# Fitting a helical minibinder to an archaeal PUA-like domain

A surface that mixes oily side chains with charged ones poses a chemical problem: a binder must cover the nonpolar parts without stripping water from charges it cannot pair. The target here was the rRNA small subunit methyltransferase F RNA-binding PUA-like domain-containing protein from Caldiarchaeum subterraneum, where leucines, methionines and aromatic rings sit among arginines and glutamates. Every structure and binding outcome below was a prediction from a computed model, not a measurement.

Target sequence: MFQTLDENDARKFLQELHSSLKCELNVGGLVLMQAGENKIRVTTREAFDTAMKLRGVQLVGLYIAKRRREFTTLTIEGCMFLSQVDESKVADLTREQALTWMKGGPVKVGGAEKLVLGRHRRFYLGSAVVDRLGNAYPQIPIWRRIPAEME

Starting binder: EEEEEEEEIIEEIIKKFGFPKLSPKEIKIVKKLVKKLRKANSKDSLTVQILFAILYHEIMKDLLGEDEN

Backbone model:
Amino acid sequence: MFQTLDENDARKFLQELHSSLKCELNVGGLVLMQAGENKIRVTTREAFDTAMKLRGVQLVGLYIAKRRREFTTLTIEGCMFLSQVDESKVADLTREQALTWMKGGPVKVGGAEKLVLGRHRRFYLGSAVVDRLGNAYPQIPIWRRIPAEME
Amino acid sequence: EEEEEEEEIIEEIIKKFGFPKLSPKEIKIVKKLVKKLRKANSKDSLTVQILFAILYHEIMKDLLGEDEN
């Protein structure tokens, strides 16, 4: 069941994301929605209005973020909306690291940050949780990891 | 079967999100990805799955695509 976020709830979500990753999203003019307890989706107002006219069609917006107890993570798709990043929260990945990241495997990163955005060249690859040893665990849903079979 | 609808959605997404135009070969690759994504996830709409497939393709092309350059 989807519930749209009103202005106050949208602001709270964006503040949580900034607290977690020090990033900003450009989602102005879009409809933010919460699916279930913790998943944030976005759609255009046009797509939302179309679904409401059709009745019985479950609109499934683009999954951009997941709210967790301690922090909020950003999906690969959510990175398409980044307007600002803080370089201290960005992990620049080599080609080999980015390939491993896309498969959901851990990647050794530097720094002391507990949550980072992965980046390779011009692409942001979502966020990862970093353990005490500096291993980043990409927060990519299992159904987005099909790529290994496509090669 | 669903190929013409998917191609129209692919073209609309490319315009809306500023992706590079895809060759016919690349469109076939994206359609294959969408087919697998639909089997793996029944909750996402076709449009959302196509958007992810295009994004994934562009990322992997960049990571793997030395032969195209």

The 69-residue binder made most of its contacts through its third helix. Each step was compared with the parent sequence, meaning the best design up to that point.

## 1. Positions 19, 44 and 51

Swapping phenylalanine 19 to isoleucine, aspartate 44 to asparagine and leucine 51 to tyrosine in the binder was expected to lower affinity sharply. In the parent, the loop residue Phe19 had rested on target Met80, and Leu51 in helix 3 on target Leu62 and Met80. Asp44, also in a loop, had formed salt bridges with target Arg41 and Arg144. The variant could not be placed reliably. Lost charge pairing or crowding by the tyrosine could have been responsible, and the swaps were dropped together.

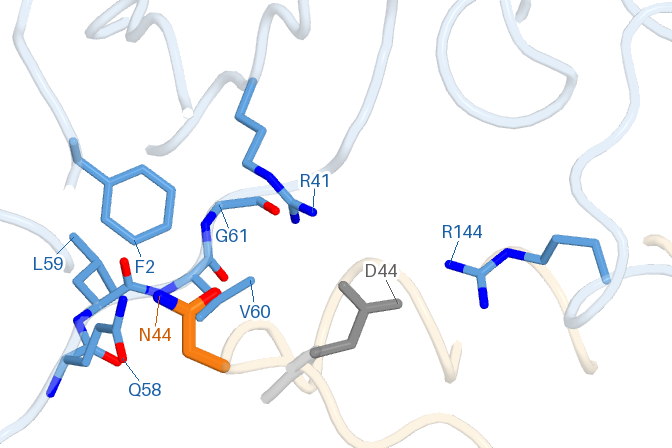
Aspartate 44 to asparagine, overlaid on the parent's pose near target Arg41 and Arg144, with the old side chain gray, the new one orange and target residues blue. These views use one predicted model apiece and draw its polar contacts as dashes; the text follows the consensus of the predictions, so the two can differ.

## 2. Positions 36, 49 and 58

The predicted affinity conferred by lysine 36 to tyrosine, glutamine 49 to threonine and glutamate 58 to asparagine exceeded that of the parent sequence. In helix 2, Lys36 had only grazed the target, whereas Tyr36 lay against target Ile146, Pro147 and Met150, although binder Leu33 left Met150. Position 49 made no lasting contact either way, and position 58 stayed on target Phe123. A ring covering a nonpolar loop was a plausible source of the gain, but it was not tested alone. All three swaps were carried forward.

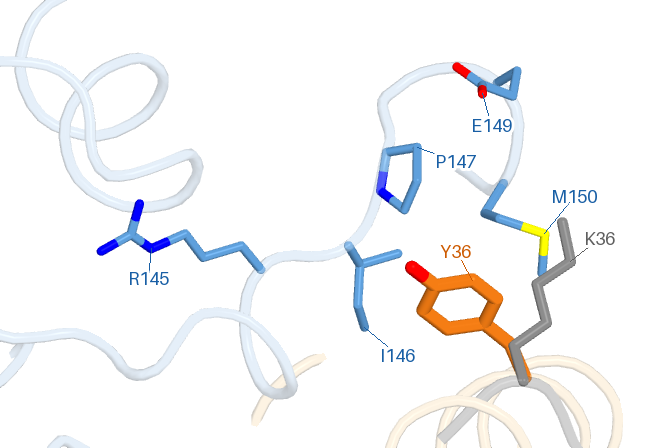
Lysine 36 to tyrosine beside target Ile146, Pro147 and Met150.

## 3. Positions 32, 62 and 67

For the variant with lysine 32 to tyrosine, aspartate 62 to glutamine and aspartate 67 to glutamate, the predicted strength of binding shrank. Tyr32 settled onto target Met150, and Glu67 brushed target Arg95. In helix 3, Asp62 had made salt bridges with target Arg121 and Arg122, while neutral Gln62 offered only packing and a hydrogen bond to Arg122. The lost charge may have outweighed the added contacts, and the parent was kept.

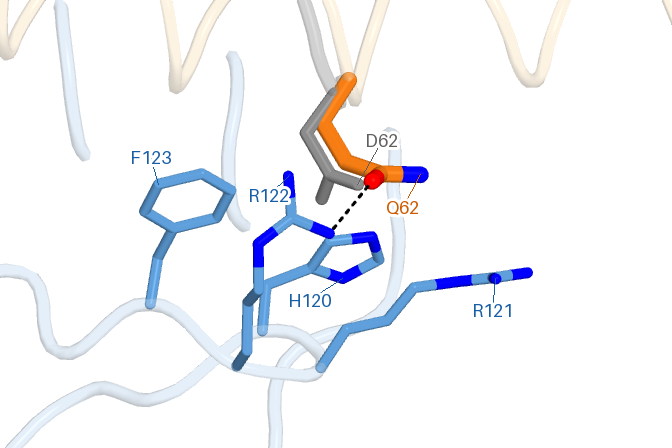
Aspartate 62 to glutamine near target Arg121, Arg122 and Phe123.

## 4. Positions 51, 56 and 62

For leucine 51 to phenylalanine, tyrosine 56 to methionine and aspartate 62 to serine, modeled binding was lower. Phe51 kept the leucine's partners and also reached target Glu77. Met56 still touched target Met102 and Ile146 but lacked the tyrosine's hydrogen bond to Glu151, and Ser62 gave up the arginine salt bridges. Binder residues 33, 36 and 37 also came away from target Ile146. With so much changed, no single swap could be blamed, and none was retained.

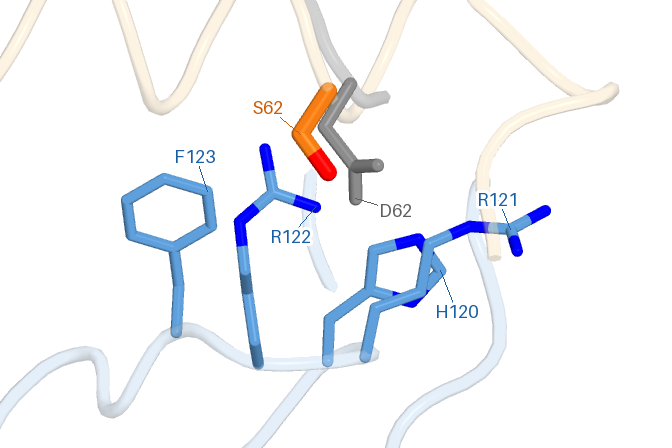
Aspartate 62 to serine near target Arg121, Arg122 and Phe123.

## 5. Position 48

Predicted binding after valine 48 to serine was weaker. Val48, in helix 3, had leaned on target Leu62. Serine kept that contact and hydrogen-bonded to target Glu77 and the backbone of target Tyr63, while binder Leu51 lost touch with Met80. A hydroxyl must shed water to make such bonds, so they probably did not repay the loss of valine's nonpolar surface. Valine stayed.

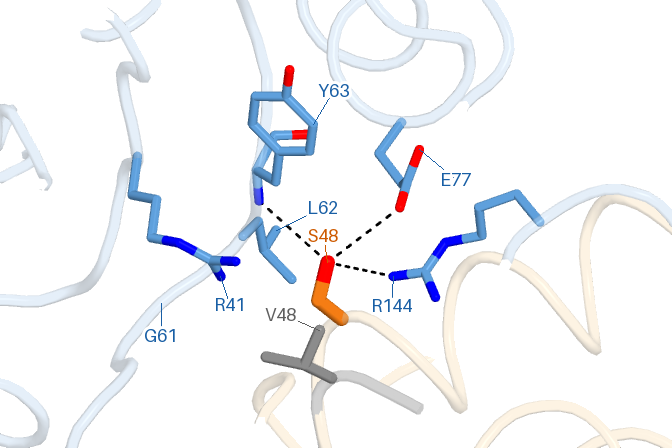
Valine 48 to serine among target Leu62, Tyr63 and Glu77.

## 6. Position 62

Swapping aspartate 62 to glutamate in the binder was expected to leave affinity essentially intact. The longer acid preserved the salt bridges to target Arg121 and Arg122 and the contact with Phe123, and it also lay along Arg121. Flexible arginines could apparently meet a carboxylate at either length. With no clear gain, the parent remained unchanged.

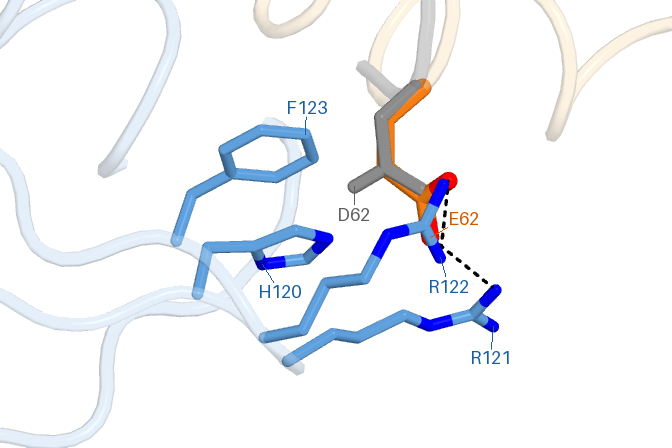
Aspartate 62 to glutamate beside target Arg121, Arg122 and Phe123.

## 7. Position 37

The computed affinity conferred by leucine 37 to phenylalanine roughly equaled that of the parent sequence. This helix 2 residue kept its contact with target Ile146 and extended to Arg144. Binder Tyr36 gained a hydrogen bond to the backbone of target Arg145, but binder Leu33 slipped off Ile146. The gains and the loss seemed to cancel, and leucine was kept.

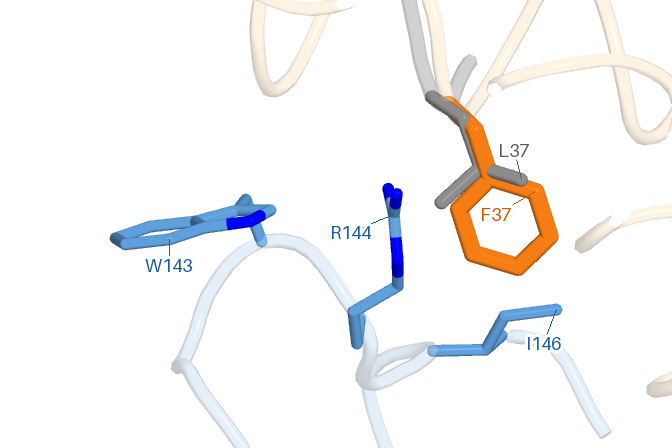
Leucine 37 to phenylalanine near target Trp143, Arg144 and Ile146.

## 8. Position 58

For the asparagine 58 to valine variant, the predicted strength of binding persisted at about the same level. Either side chain rested on target Phe123, and binder Met60 picked up a contact with target Met102. A more hydrophobic residue might seem a better partner for a phenyl ring, but this contact appeared to be peripheral. The swap was not adopted.

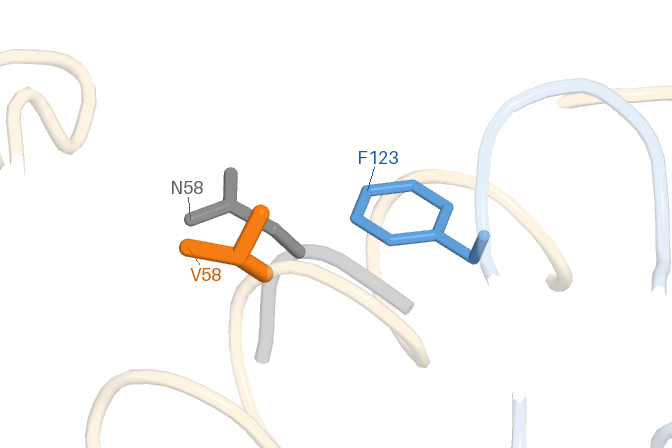
Asparagine 58 to valine next to target Phe123.

## 9. Position 56

For tyrosine 56 to histidine, modeled binding was much lower. From helix 3, Tyr56 had spanned target Met102 and Ile146 and hydrogen-bonded to Glu151. Histidine held on to Ile146 alone. Its smaller, more polar ring probably could not fill the space between those nonpolar side chains or reach the glutamate. Because this swap came alone, it gave direct evidence for keeping the tyrosine.

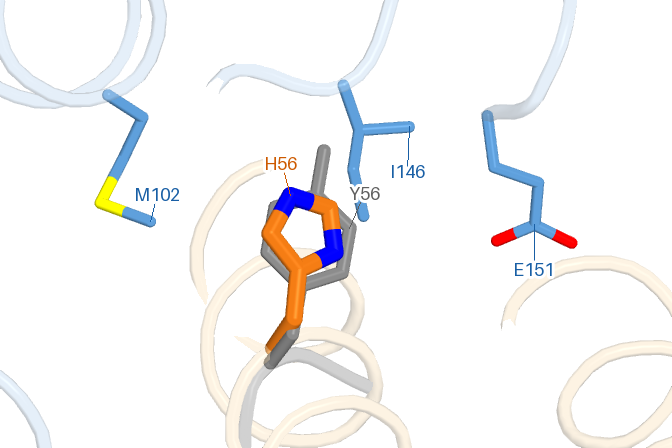
Tyrosine 56 to histidine among target Met102, Ile146 and Glu151.

## 10. Position 58

Predicted binding after asparagine 58 to tyrosine was about the same. The large ring found only target Phe123, the partner asparagine already had. Farther away, binder Glu12 and Ile13 met target Val57 without evident benefit. Position 58 had now accepted an amide, a branched hydrocarbon and an aromatic ring, suggesting that little depended on its shape. Asn58 remained.

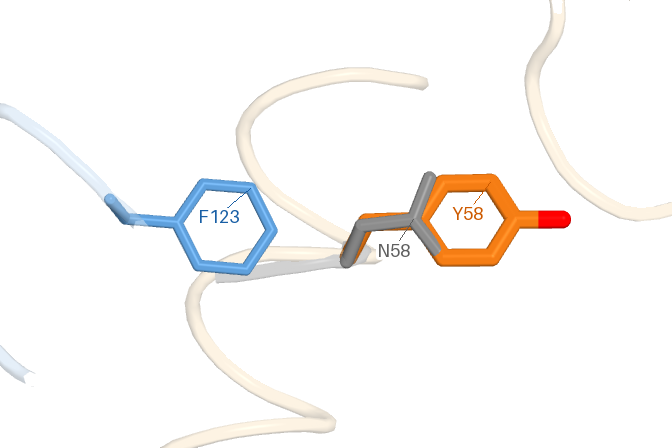
Asparagine 58 to tyrosine next to target Phe123.

## 11. Positions 41, 51 and 64

Swapping asparagine 41 to valine, leucine 51 to aspartate and leucine 64 to threonine was expected to lower affinity greatly. The binder's Asn41 had sat in a loop against target Trp143, and Leu64 had skimmed target Arg95 and Leu99. No trustworthy complex emerged, so the new contacts were unknown. Putting a charge where Leu51 had covered target Leu62 and Met80 was the likeliest problem, though it was not isolated. The variant was discarded.

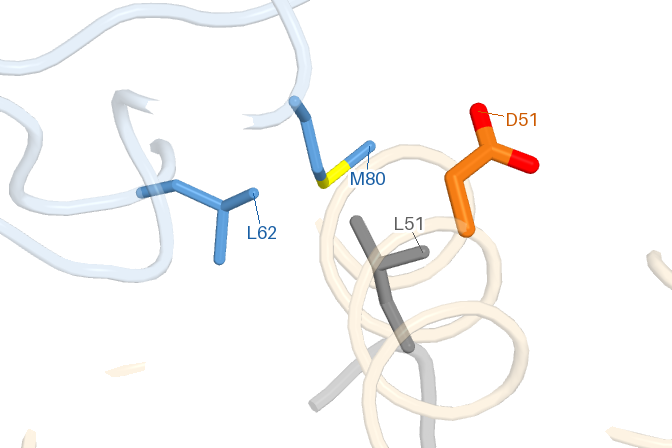
Leucine 51 to aspartate beside target Leu62 and Met80.

## 12. Position 48

The predicted affinity conferred by valine 48 to methionine trailed that of the parent sequence by a wide margin. Methionine reached target Gly61 as well as Leu62, and binder Asp44 lost its salt bridge with target Arg41. The longer chain may have crowded a spot close to the target backbone. Together with the serine result, this suggested a need for something both compact and nonpolar, and valine was retained.

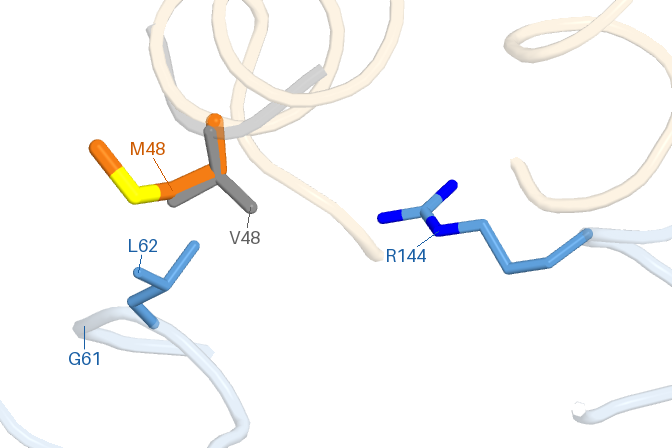
Valine 48 to methionine near target Gly61, Leu62 and Arg144.

## 13. Positions 56, 59 and 69

For the variant with tyrosine 56 to valine, isoleucine 59 to methionine and asparagine 69 to tyrosine, the predicted strength of binding shrank drastically. Ile59 had nestled among target Met102, Phe123 and Leu125, while the terminal Asn69 had hardly met target Arg121. The model gave no dependable placement for the variant. Shortening Tyr56 could have sufficed, given the histidine result, so the cost of Met59 remained unknown. The parent was kept.

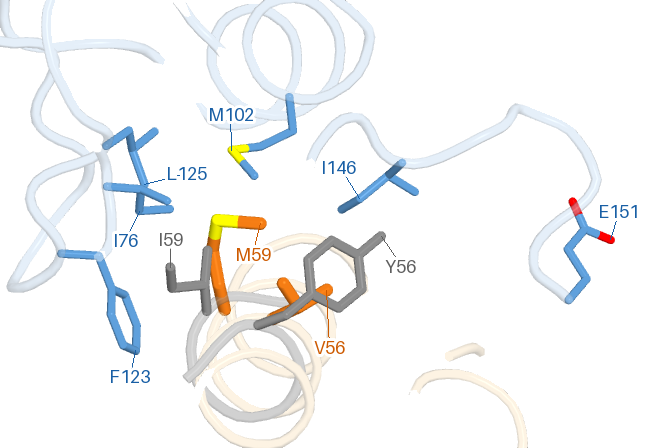
Isoleucine 59 to methionine and tyrosine 56 to valine near target Met102, Phe123, Leu125 and Ile146.

## 14. Positions 37, 52 and 62

For leucine 37 to phenylalanine, phenylalanine 52 to threonine and aspartate 62 to glutamate, computed binding was lower. Phe37 and Glu62 made the contacts they had made alone, when each had been neutral, so suspicion fell on position 52 in helix 3. Phe52 had covered target Ile76, Glu77 and Arg144. Threonine gained a hydrogen bond to Glu77 but lost Ile76, and binder Tyr36 left target Ile146. The ring's bulk was probably missed, although the swaps may have interacted. None was carried forward.

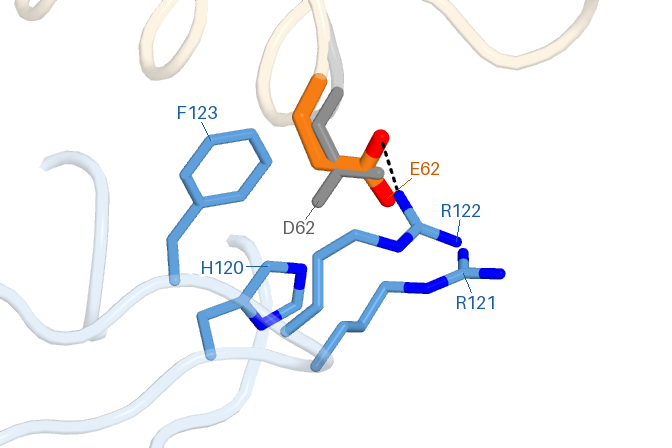
Aspartate 62 to glutamate near target His120, Arg121, Arg122 and Phe123.

## 15. Positions 40, 54 and 64

Predicted binding after alanine 40 to lysine, isoleucine 54 to valine and leucine 64 to phenylalanine was much the same. Position 40 stayed against target Trp143, position 54 stayed clear of the target, and Phe64 made firmer contact with target Leu99. Binder Asp44 again lost target Arg41, this time with no net penalty, so that loss was unlikely to explain step 12 by itself. The parent was retained.

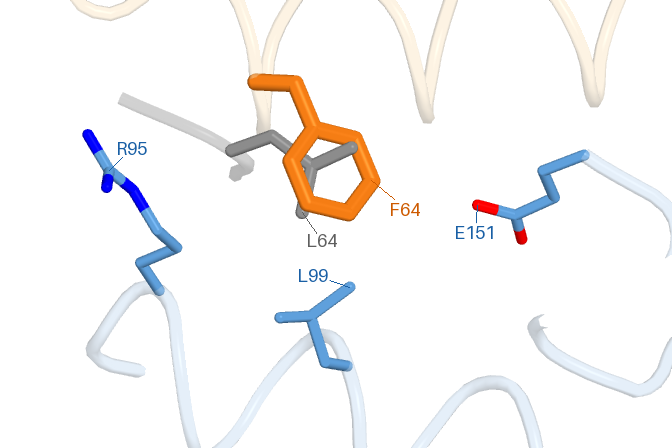
Leucine 64 to phenylalanine near target Arg95, Leu99 and Glu151.

## 16. Position 63

Swapping leucine 63 to isoleucine in the binder was expected to raise affinity. Near the end of helix 3, both residues lay against target Ala98, Leu99 and His120 and made a backbone hydrogen bond with Arg95. The contacts therefore did not explain the gain. Isoleucine branches closer to the backbone and may simply have fitted more snugly. This variant became the parent sequence.

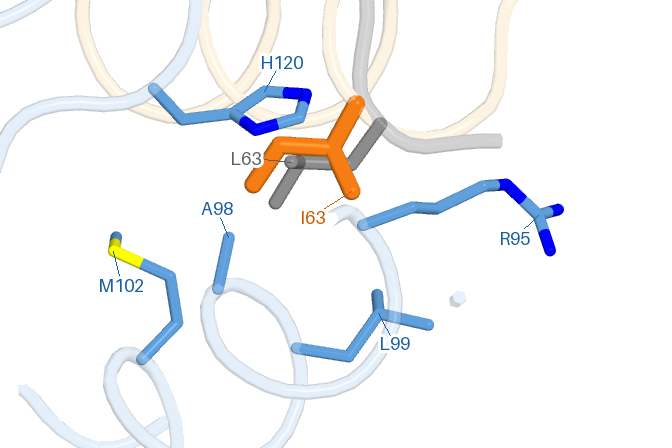
Leucine 63 to isoleucine among target Arg95, Ala98, Leu99 and His120.

## 17. Position 62

The predicted affinity conferred by aspartate 62 to glutamate, now beside Ile63, about equaled that of the parent sequence. Glutamate lay against target Arg121, Arg122 and Phe123 but formed a salt bridge only with Arg122, whereas aspartate had also paired with Arg121. An acid near these arginines seemed to matter more than the exact pairing. Asp62 stayed.

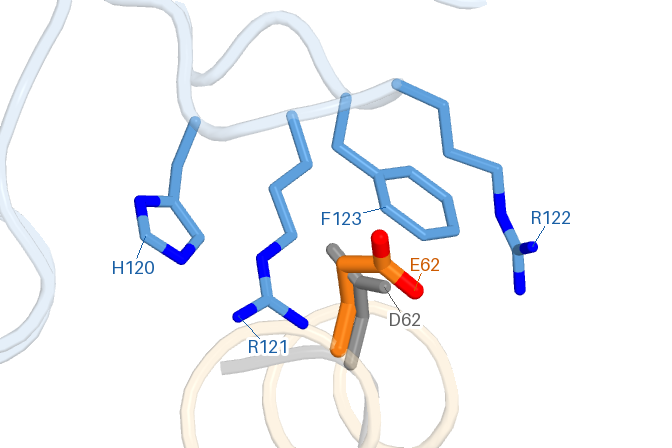
Aspartate 62 to glutamate beside target Arg121, Arg122 and Phe123.

## The resulting design

The best design carried lysine 36 to tyrosine, glutamine 49 to threonine, glutamate 58 to asparagine and leucine 63 to isoleucine. Its interface was modeled with confidence, and it was predicted to bind far more strongly than the starting binder.

Final binder: EEEEEEEEIIEEIIKKFGFPKLSPKEIKIVKKLVKYLRKANSKDSLTVTILFAILYHNIMKDILGEDEN

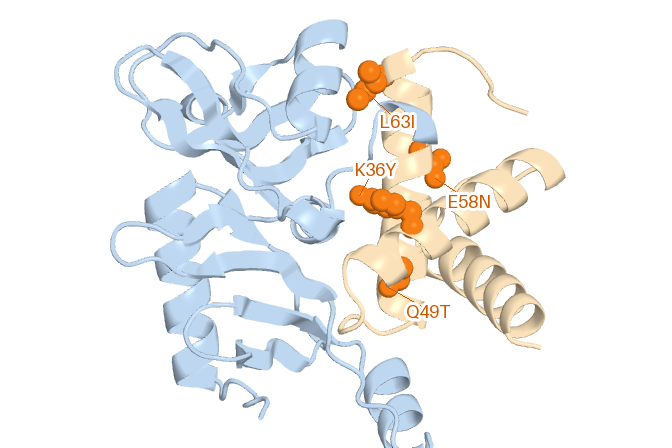
The whole final complex, with the target pale blue, the binder pale orange and the side chains that differ from the start shown as orange spheres.

## What this target wanted from a binder

The predictions favored a closely fitted, largely nonpolar face on helix 3. The firmest evidence came from single swaps: compact valine at 48 against target Leu62, tyrosine at 56 across target Met102 and Ile146, and isoleucine over leucine at 63 against target Ala98, Leu99 and His120. Binder Leu51, Phe52, Leu55 and Ile59 completed that face over target Ile76, Met80, Phe123 and Leu125, although none was tested alone.

Around this core, the models favored either acid at binder position 62, facing target Arg121 and Arg122. They were also consistent with keeping Asp44 near target Arg144, and Tyr36 on target Ile146, Pro147 and Met150. Binder position 58 tolerated varied side chains, and position 37 accepted leucine or phenylalanine.

The predictions argued against a polar or long side chain at 48 and a smaller one at 56. Less directly, they argued against a charge at 51, a small residue at 52 and a neutral one at 62. New hydrogen bonds did not appear to make up for lost nonpolar packing or lost charge pairing.